# Edits to an antibody Fv directed at a bacterial PC4 domain protein

The target is a bacterial transcriptional coactivator p15 (PC4) C-terminal domain-containing protein.

Target sequence: MAEFTFNIEEHLLTLSENDKGWTKELNRVSFNGAEAKWDIRTWSPDHTKMGKGITLTNEEFKTILDAFRK

Starting Fv, with the heavy chain (HC) and light chain (LC) each numbered sequentially: VH: QVQLQQSGAELAKPGASVNLSCKASGYTDDIYLIHWVKQRPGQGLEWIGYIFPELGSASYNQQFKDKATLTADKSSSTAYMQLSRLTYEDSSVYYCARISYSDEYSSDLLDVWGTGTTVTVSS VL: DVLMTQIPLSLPVSLGDQASISCRSSQNLQKGNGKSNLEWYLQKPGQSPKLLIYKVSNRFSGVPDRFSGSGSGTDFTLKISRVEAEDLGVYYCFQRFYPPKTFGSGTKLEIK

Modelled complex:
């Protein structure tokens, strides 16, 4: 079993930044070499440490976008 | 069928700016990004950056941060690249290409490319 | 930036030959057991680039099975088992594992 890994494949938005330089971001992130998913999560300034977050499938993300498209 | 239609050739003088366009058709329901790529005559490919038209957010290769500005008009499905303070080194073909996240590939693939826009910088 | 070096820069072949193109990255493009976002593109004369291979070894739709990709870490290879006239052009590897995304230097596949 390989150790846990992640890779930020695309950065889409920075939602906020705190006093210590941690950001909350929307990215496409690959976990353990899997296909990337939409990921909303806090990150250390150098992006080496992950905070808490949530992933969305392409279908879930599209559902959110469709709710705002008219 | 997804297609990217790029604007026509540009002739400009050093120091000027040009605006290139990339109009997408067939994208009404897809989530996608538009990437921009430079190719000098007889040379290889350089990645410039991308724009996410739905959100208007862009990301740049550091080398092009002060050269290129990426924008989009969501209502017309058109992405734009402005090249500023042109020099002779900016004479190139510029391609747009898309990534789509809503198809069976589920991968960030540059699967559709425009035909390119030639920019010539000459005195 | 990740430097992507292709060898050879020019590869003259006869039709029917096997061809092999190497792409080396200046940084490891792999974490754990996952495959890297390492892709191969072909640009035929006068045309836009076309995707051939993604995630090192997967053929894109419509790409003939004479094309195969392999490799890991820093070393990647594209092979063409029997070159046809439609295969001529410039091949580029492309990494989108680390920002900024970078193309390889290109390998021109040409007759003789």
């Amino acid at each position: 079993m390989a150790e846990f890994t992640f890779n930020i494949e695309e950065h889409l938005l920075t939602l906020s930044e705190n006093d210590k330089g941690w950001t909350k971001e929307l990215n496409r992130v690959s976990f353990n070499g899997a296909e990337a998913k939409w990921d909303i999560r806090t990150w250390s300034p150098d992006h080496t440490k992950m905070g808490k977050g949530i992933t969305l499938t392409n279908e879930e993300f599209k559902t959110i976008l469709d709710a705002f498209r008219k | 069928q997804v297609q990217l239609q790029q604007s026509g050739a540009e002739l400009a003088k050093p120091g000027a700016s040009v605006n290139l366009s990339c109009k997408a058709s067939g994208y009404t329901d897809d989530i996608y990004l538009i990437h921009w790529v430079k190719q000098r005559p007889g040379q290889g490919l350089e990645w410039i950056g991308y724009i996410f038209p739905e959100l208007g957010s862009a990301s740049y290769n550091q080398q092009f941060k002060d050269k290129a500005t990426l924008t989009a008009d969501k209502s017309s499905s058109t992405a734009y690249m402005q090249l500023s303070r042109l020099t002779y080194e900016d004479s190139s073909v510029y391609y747009c290409a898309r990534i789509s996240y809503s198809d069976e590939y589920s991968s960030d693939l540059l699967d559709v490319w425009g035909t390119g826009t030639t920019v010539t910088v000459s005195s | 930036d990740v430097l992507m070096t292709q060898i050879p820069l020019s590869l003259p072949v006869s039709l029917g030959d096997q061809a092999s193109i190497s792409c080396r990255s200046s940084q490891n493009l792999q974490k754990g057991n996952g495959k890297s976002n390492l892709e191969w593109y072909l640009q035929k004369p006068g045309q836009s680039p076309k995707l051939l291979i993604y995630k090192v070894s997967n053929r894109f739709s419509g790409v003939p099975d004479r094309f195969s990709g392999s490799g890991s870490g820093t070393d990647f290879t594209l092979k063409i088992s029997r070159v046809e006239a439609e295969d001529l052009g410039v091949y580029y590897c492309f990494q989108r594992f680390y920002p900024p995304k970078t193309f390889g230097s290109g390998t021109k596949l040409e007759i003789k």

All structures and binding effects described here are computed, and none has been tested by experiment.

## HC D29A

The first mutant places alanine at HC D29, a CDR-H1 residue whose backbone hydrogen-bonds to target K62 and R69. Predicted binding is essentially unchanged, and the starting design remains the current lead. A29 keeps no lasting contact with the target, which suggests that these hydrogen bonds contribute little.

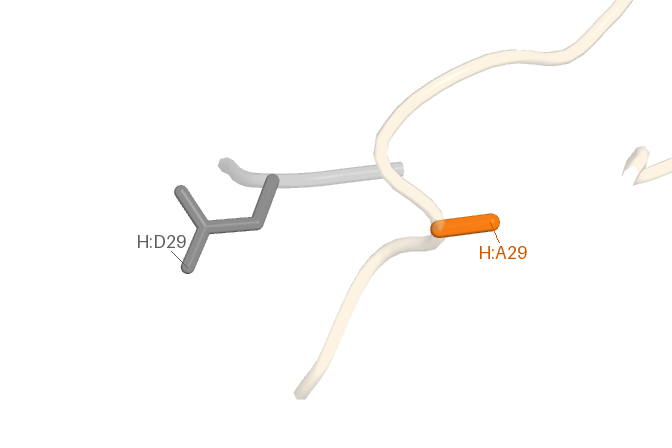
HC D29A, with the old binder overlaid on the new pose, the old side chain gray and the new one orange; target residues, blue in these close-ups, are too distant to appear. Dashes in these pictures mark polar contacts in a single prediction; the discussion ignores those that don't recur across predictions.

## HC E54D/Y105P

HC E54, in CDR-H2, rests against target L65 and forms a salt bridge with R69, while HC Y105, in CDR-H3, only grazes target E35. Replacing them with aspartate and proline is predicted to boost binding, and this mutant becomes the current lead.

D54 retains both interactions and also packs against R69, whereas P105 makes no persistent contact. The Fv settles differently, bringing HC F52 and L55 against target L65 and moving the HC Y50 hydrogen bond from the backbone of target H11 to that of L12. The shorter acid may fit the target helix more snugly, but the proline could equally contribute by stiffening CDR-H3.

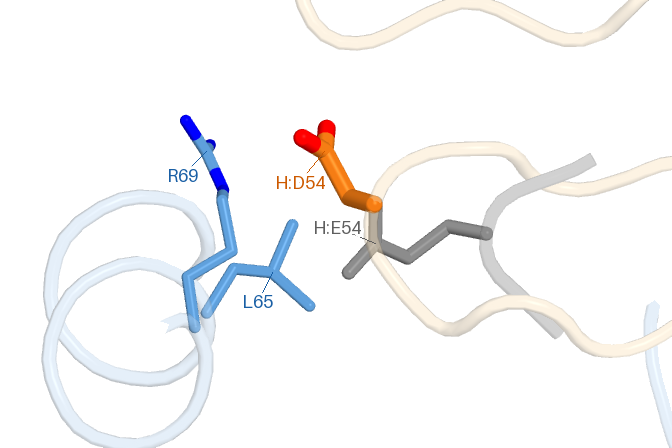
HC E54D beside target L65 and R69.

## HC D108M

In CDR-H3, HC D108 forms a salt bridge with target R28 but also lies near the like-charged E9 and E10. Methionine here is predicted to diminish binding, so the edit is dropped. M108 merely brushes target R28 and E35, and a backbone hydrogen bond between LC K31 and target I8 disappears. The salt bridge seems to be worth more than relief from the nearby repulsion.

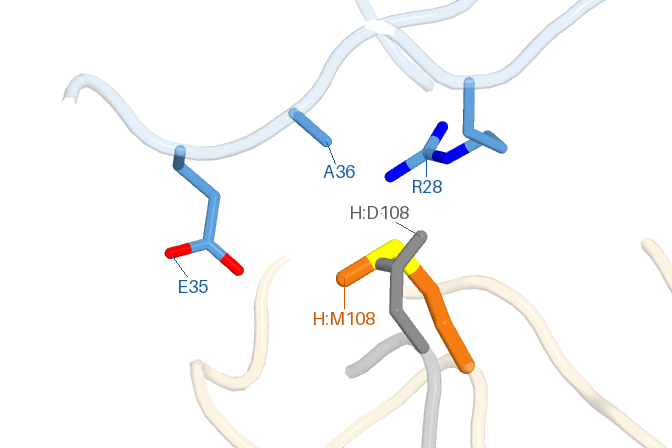
HC D108M with target R28, E35 and A36.

## HC I31Y/D54V

HC I31, in CDR-H1, sits against a largely hydrophobic patch formed by target W38, F61, K62 and L65. This mutant exchanges it for tyrosine and puts valine at HC D54, the partner of target L65 and R69. The pair is predicted to diminish binding and is not retained.

Y31 reaches along the helix to hydrogen-bond with target D66 and R69, but leaves W38 and F61. V54 touches L65 and cannot form the salt bridge. Either the lost aromatic packing or the lost charge pair could account for the result.

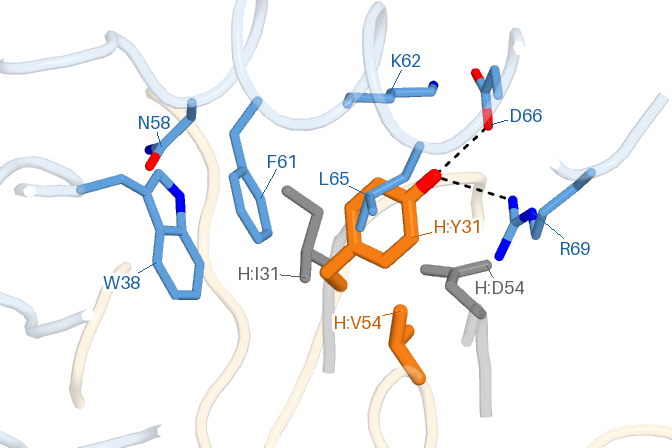
HC I31Y/D54V among target W38, F61, K62, L65, D66 and R69.

## HC Y50F/D54Q/I99W

Three HC positions change together: Y50 in CDR-H2, which contacts target L12 and hydrogen-bonds to its backbone; D54, paired with target R69; and I99 in CDR-H3, at the fringe of target E10. The model predicts diminished binding, and the current lead stands.

F50 lies against target L12 and L13, Q54 against L65 and R69, and W99 against E10. Packing is thus plentiful, but the hydroxyl's hydrogen bond and the salt bridge are gone, and HC D103 now approaches the like-charged target E59. Added nonpolar contact apparently fails to repay these polar costs.

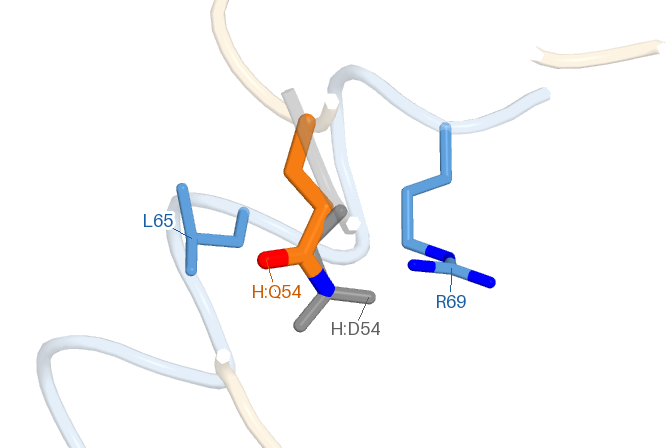
HC D54Q next to target L65 and R69.

## LC Y98K

LC Y98, in CDR-L3, has no sustained contact with the target. Lysine in its place is predicted to boost binding, making this mutant the current lead.

K98 forms no stable contact either, so direct interactions do not explain the gain. The Fv repositions, with HC Y50 now packing against and hydrogen-bonding to target E10, and the HC D29 backbone trading target K62 for R69. Extra positive charge may also suit a target strand that carries E9 and E10.

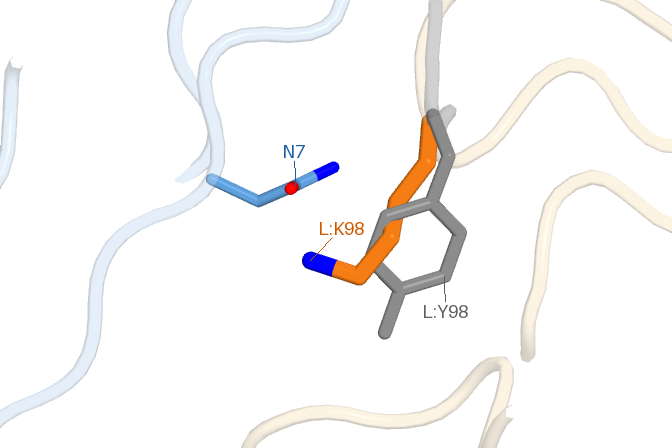
LC Y98K near target N7, with the old binder overlaid on the new pose.

## LC P99I

The neighboring LC P99 makes only glancing contact with target I8. Changing it to isoleucine is predicted to diminish binding, and the current lead keeps its proline. I99 reaches target H11, but the binder moves, and HC Y50 loses its hold on target E10 while HC Y101 gains a hydrogen bond to it. In this background, the rearrangement may cost more than the new contact supplies.

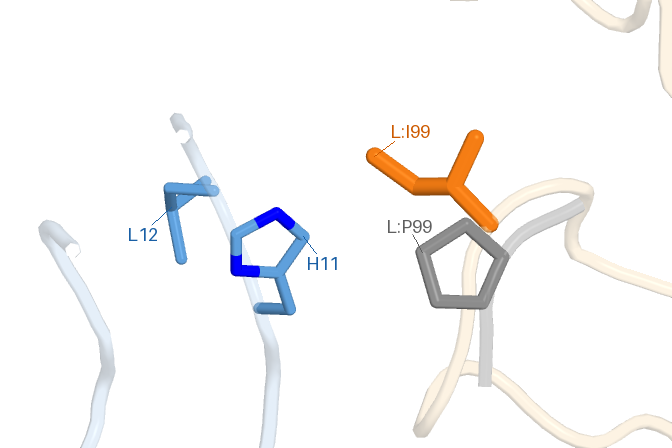
LC P99I with target H11 and L12, the old binder overlaid on the new pose.

## HC L33F with LC G34A/K98H

HC L33, in CDR-H1, leans on target L12; LC G34, in CDR-L1, skims target G33; and LC K98 has no regular partner. Together, these three edits are predicted to diminish binding sharply, and all are discarded.

F33 extends to target W38, while A34 and H98 add nothing, and the backbone hydrogen bond from LC F97 to target N7 is lost. The contacts hardly explain so large a drop. Crowding by the phenyl ring and removal of the lysine's charge are both plausible causes.

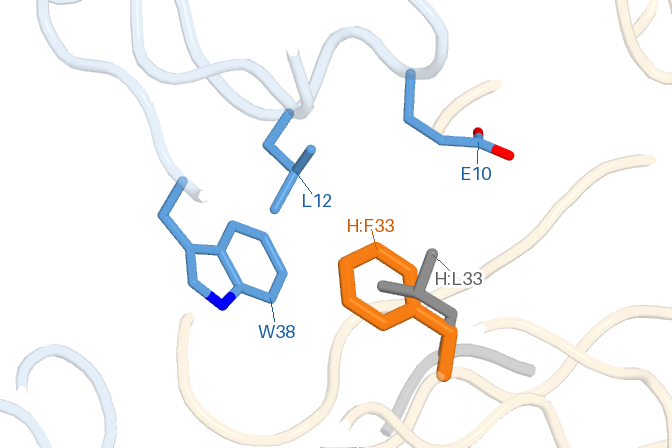
HC L33F with target E10, L12 and W38.

## HC I31Y/Y50S

This mutant enlarges HC I31, on the target's W38/F61 patch, and shrinks HC Y50, which engages target E10 and the H11 backbone. Predicted binding is greatly diminished, leaving the current lead in place. The model finds no reliable arrangement for the complex, so new contacts cannot be assigned. Tyrosine may fit poorly at position 31, and serine is probably too short to replace Y50.

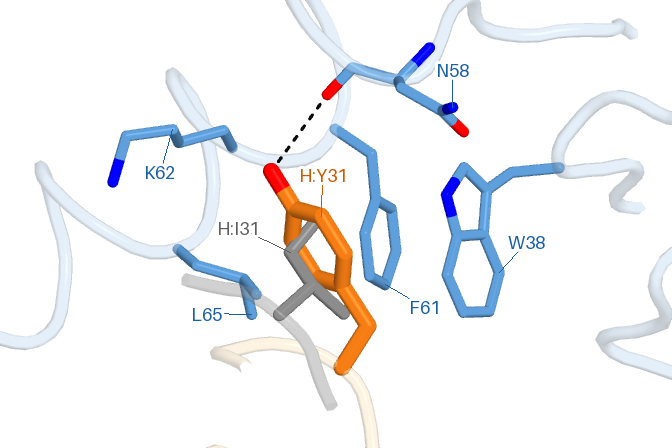
HC I31Y with target W38, N58, F61, K62 and L65.

## HC S100T

HC S100 lies in CDR-H3 without engaging the target. Threonine leaves predicted binding about the same and is not carried forward. It too stays clear of the target, so the added methyl group presumably has little to act on.

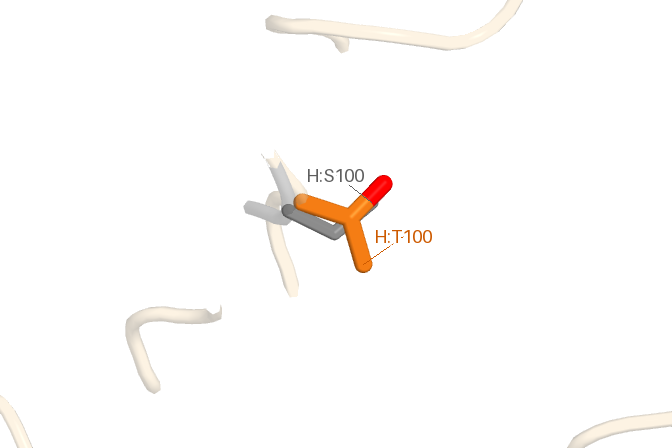
HC S100T, with no target residue near enough to be drawn.

## HC I31T/L33F/S102N

Here the edits fall on HC I31 and L33, which cover the target's hydrophobic patch and L12, and on HC S102 in CDR-H3, whose backbone hydrogen-bonds to target N58. The combination is predicted to diminish binding severely and is set aside.

N102 preserves the backbone bond, and F33 spreads across target L12, R28 and W38. T31, however, retains only W38, giving up F61, K62 and L65. A smaller, more polar side chain probably covers the patch poorly, although L33F, common to two much weaker predictions, may share the responsibility.

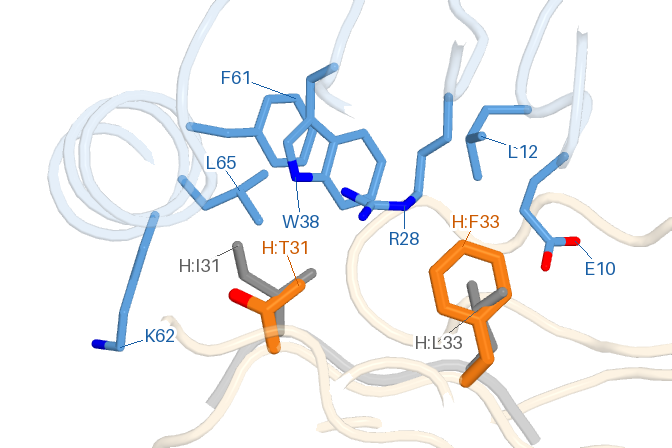
HC I31T/L33F among target E10, L12, R28, W38, F61, K62 and L65.

## HC Y101D with LC K31I/N37H

HC Y101, in CDR-H3, lies against target R28 and W38. In CDR-L1, LC K31 hydrogen-bonds to the backbone of target F6, and LC N37 to target E9. Editing all three is predicted to diminish binding strongly, so the current lead is unchanged.

No trustworthy binding geometry emerges. From chemistry alone, aspartate lacks the tyrosine's aromatic surface, isoleucine cannot make the lysine's hydrogen bond, and both edits make the Fv more negative near an acidic surface. Their individual effects remain unresolved.

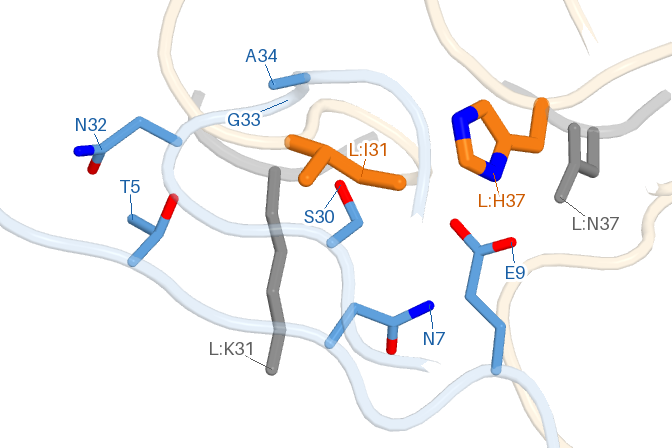
LC K31I/N37H with target T5, N7, E9 and the stretch around N32 and G33.

## HC F52L with LC G34A

HC F52, in CDR-H2, nestles among target L12, W38 and F61, while LC G34 lightly touches target G33. With leucine and alanine at these positions, the mutant is predicted to diminish binding and is not adopted. L52 holds L12 and W38 but no longer reaches F61, and A34 remains peripheral. Lost aromatic contact is a likely cause, though an effect of the alanine on its loop cannot be excluded.

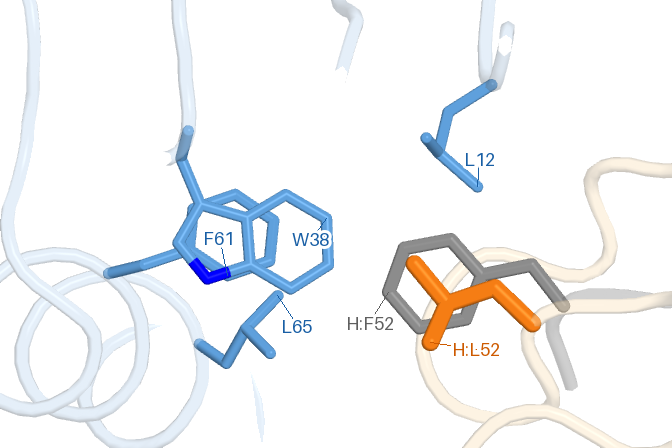
HC F52L with target L12, W38, F61 and L65.

## HC D29Y/F52Y

Tyrosine replaces both HC D29, whose backbone bonds to target R69, and HC F52, in the L12/W38/F61 cluster. The model predicts greatly diminished binding, and neither edit is kept.

Y52 preserves all three contacts, Y29 makes none, and HC D54 slips away from target L65. Since alanine at position 29 was tolerated earlier, the lost backbone bond seems an insufficient explanation. A hydroxyl in nonpolar surroundings at position 52, or bulk at position 29, may be the greater penalty.

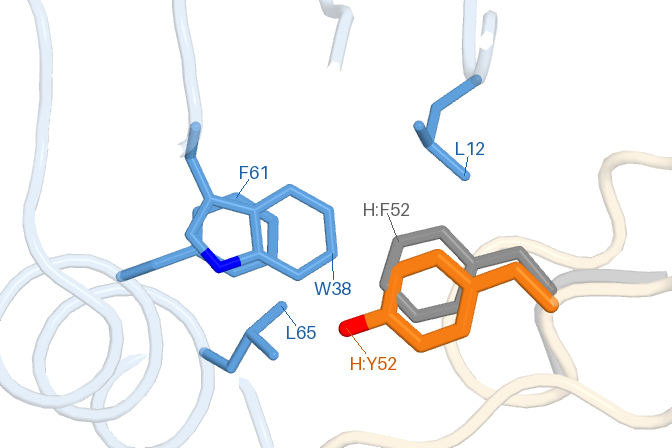
HC F52Y with target L12, W38, F61 and L65.

## HC S107G

HC S107, in CDR-H3, has only marginal contact with target N58. Glycine is predicted to diminish binding, so the serine stays. G107 is out of contact, HC I31 picks up target N58, and HC Y50 stops packing against target E10. These small changes offer no clear explanation, but glycine may make the loop more flexible and costlier to order.

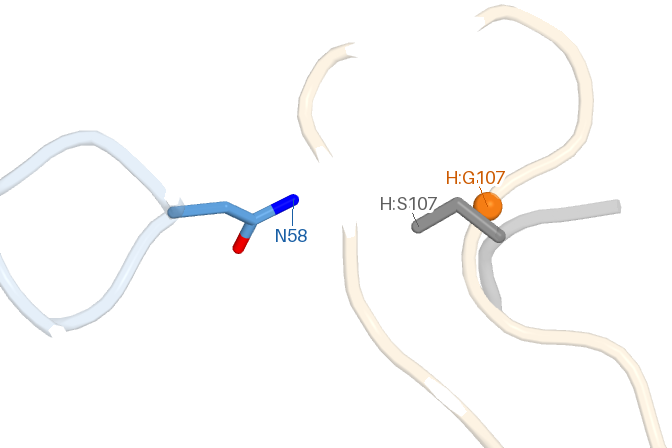
HC S107G near target N58.

## HC S106D with LC N37L/P99I

HC S106, in CDR-H3, has no consistent target contact, LC N37 hydrogen-bonds to target E9, and LC P99 just reaches target I8. The three edits together are predicted to boost binding, and the mutant becomes the current lead.

D106 stays away from the target. L37 packs against target E9, I99 spans E9, E10 and H11, and LC K98 gains a hydrogen bond to target N7, although HC Y50 loses its bond to E10. Because P99I alone was unfavorable, its role appears to depend on its companions. Leucine and isoleucine may jointly cover the aliphatic portions of the glutamates, but no single edit can be credited.

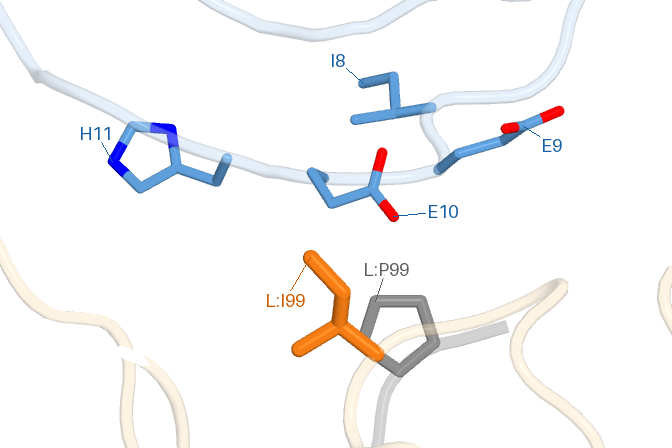
LC P99I along target I8, E9, E10 and H11.

## The final design

The best design carries HC E54D/Y105P/S106D and LC N37L/Y98K/P99I. It is predicted to bind far better than the starting Fv, with a confidently modeled interface.

Final sequence: VH: QVQLQQSGAELAKPGASVNLSCKASGYTDDIYLIHWVKQRPGQGLEWIGYIFPDLGSASYNQQFKDKATLTADKSSSTAYMQLSRLTYEDSSVYYCARISYSDEPDSDLLDVWGTGTTVTVSS VL: DVLMTQIPLSLPVSLGDQASISCRSSQNLQKGNGKSLLEWYLQKPGQSPKLLIYKVSNRFSGVPDRFSGSGSGTDFTLKISRVEAEDLGVYYCFQRFKIPKTFGSGTKLEIK

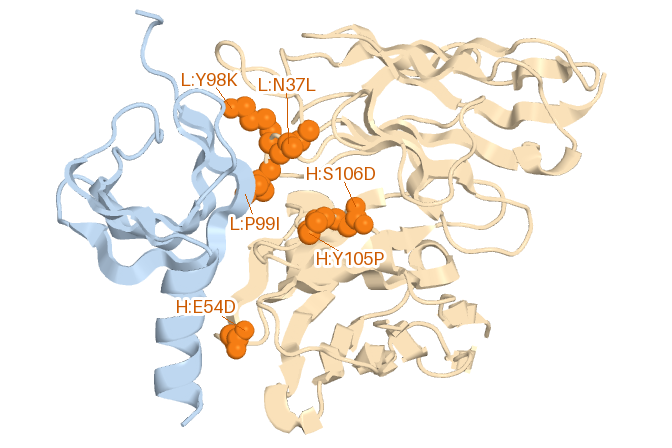
The final complex, with the target pale blue, the binder pale orange and the side chains that differ from the start as orange spheres.

## What the predictions favor

On the hydrophobic surface formed by target L12, W38, F61 and L65, the predictions favor closely fitted nonpolar side chains: HC I31 and F52, with HC Y101 covering target W38 and R28. At the edge of this patch, they favor an acid at HC 54 to pair with target R69.

Along the target strand from N7 to L12, they favor a mixture of packing and polar contacts. HC Y50 and S57 bond to the backbone, LC K98 bonds to target N7, and LC K101 pairs with target E10. Aliphatic side chains at LC 37 and 99 suit this strand in the combination that includes HC D106.

The edits to avoid are resizing or adding polarity to HC I31 and F52, enlarging HC L33, and removing the HC Y50 hydroxyl or the HC 54 charge, though all of these were tested only alongside other edits. Single edits argue against methionine at HC 108, glycine at HC 107 and LC P99I on its own. Additional contacts do not reliably improve predicted binding when they come at the expense of the hydrophobic fit or a salt bridge.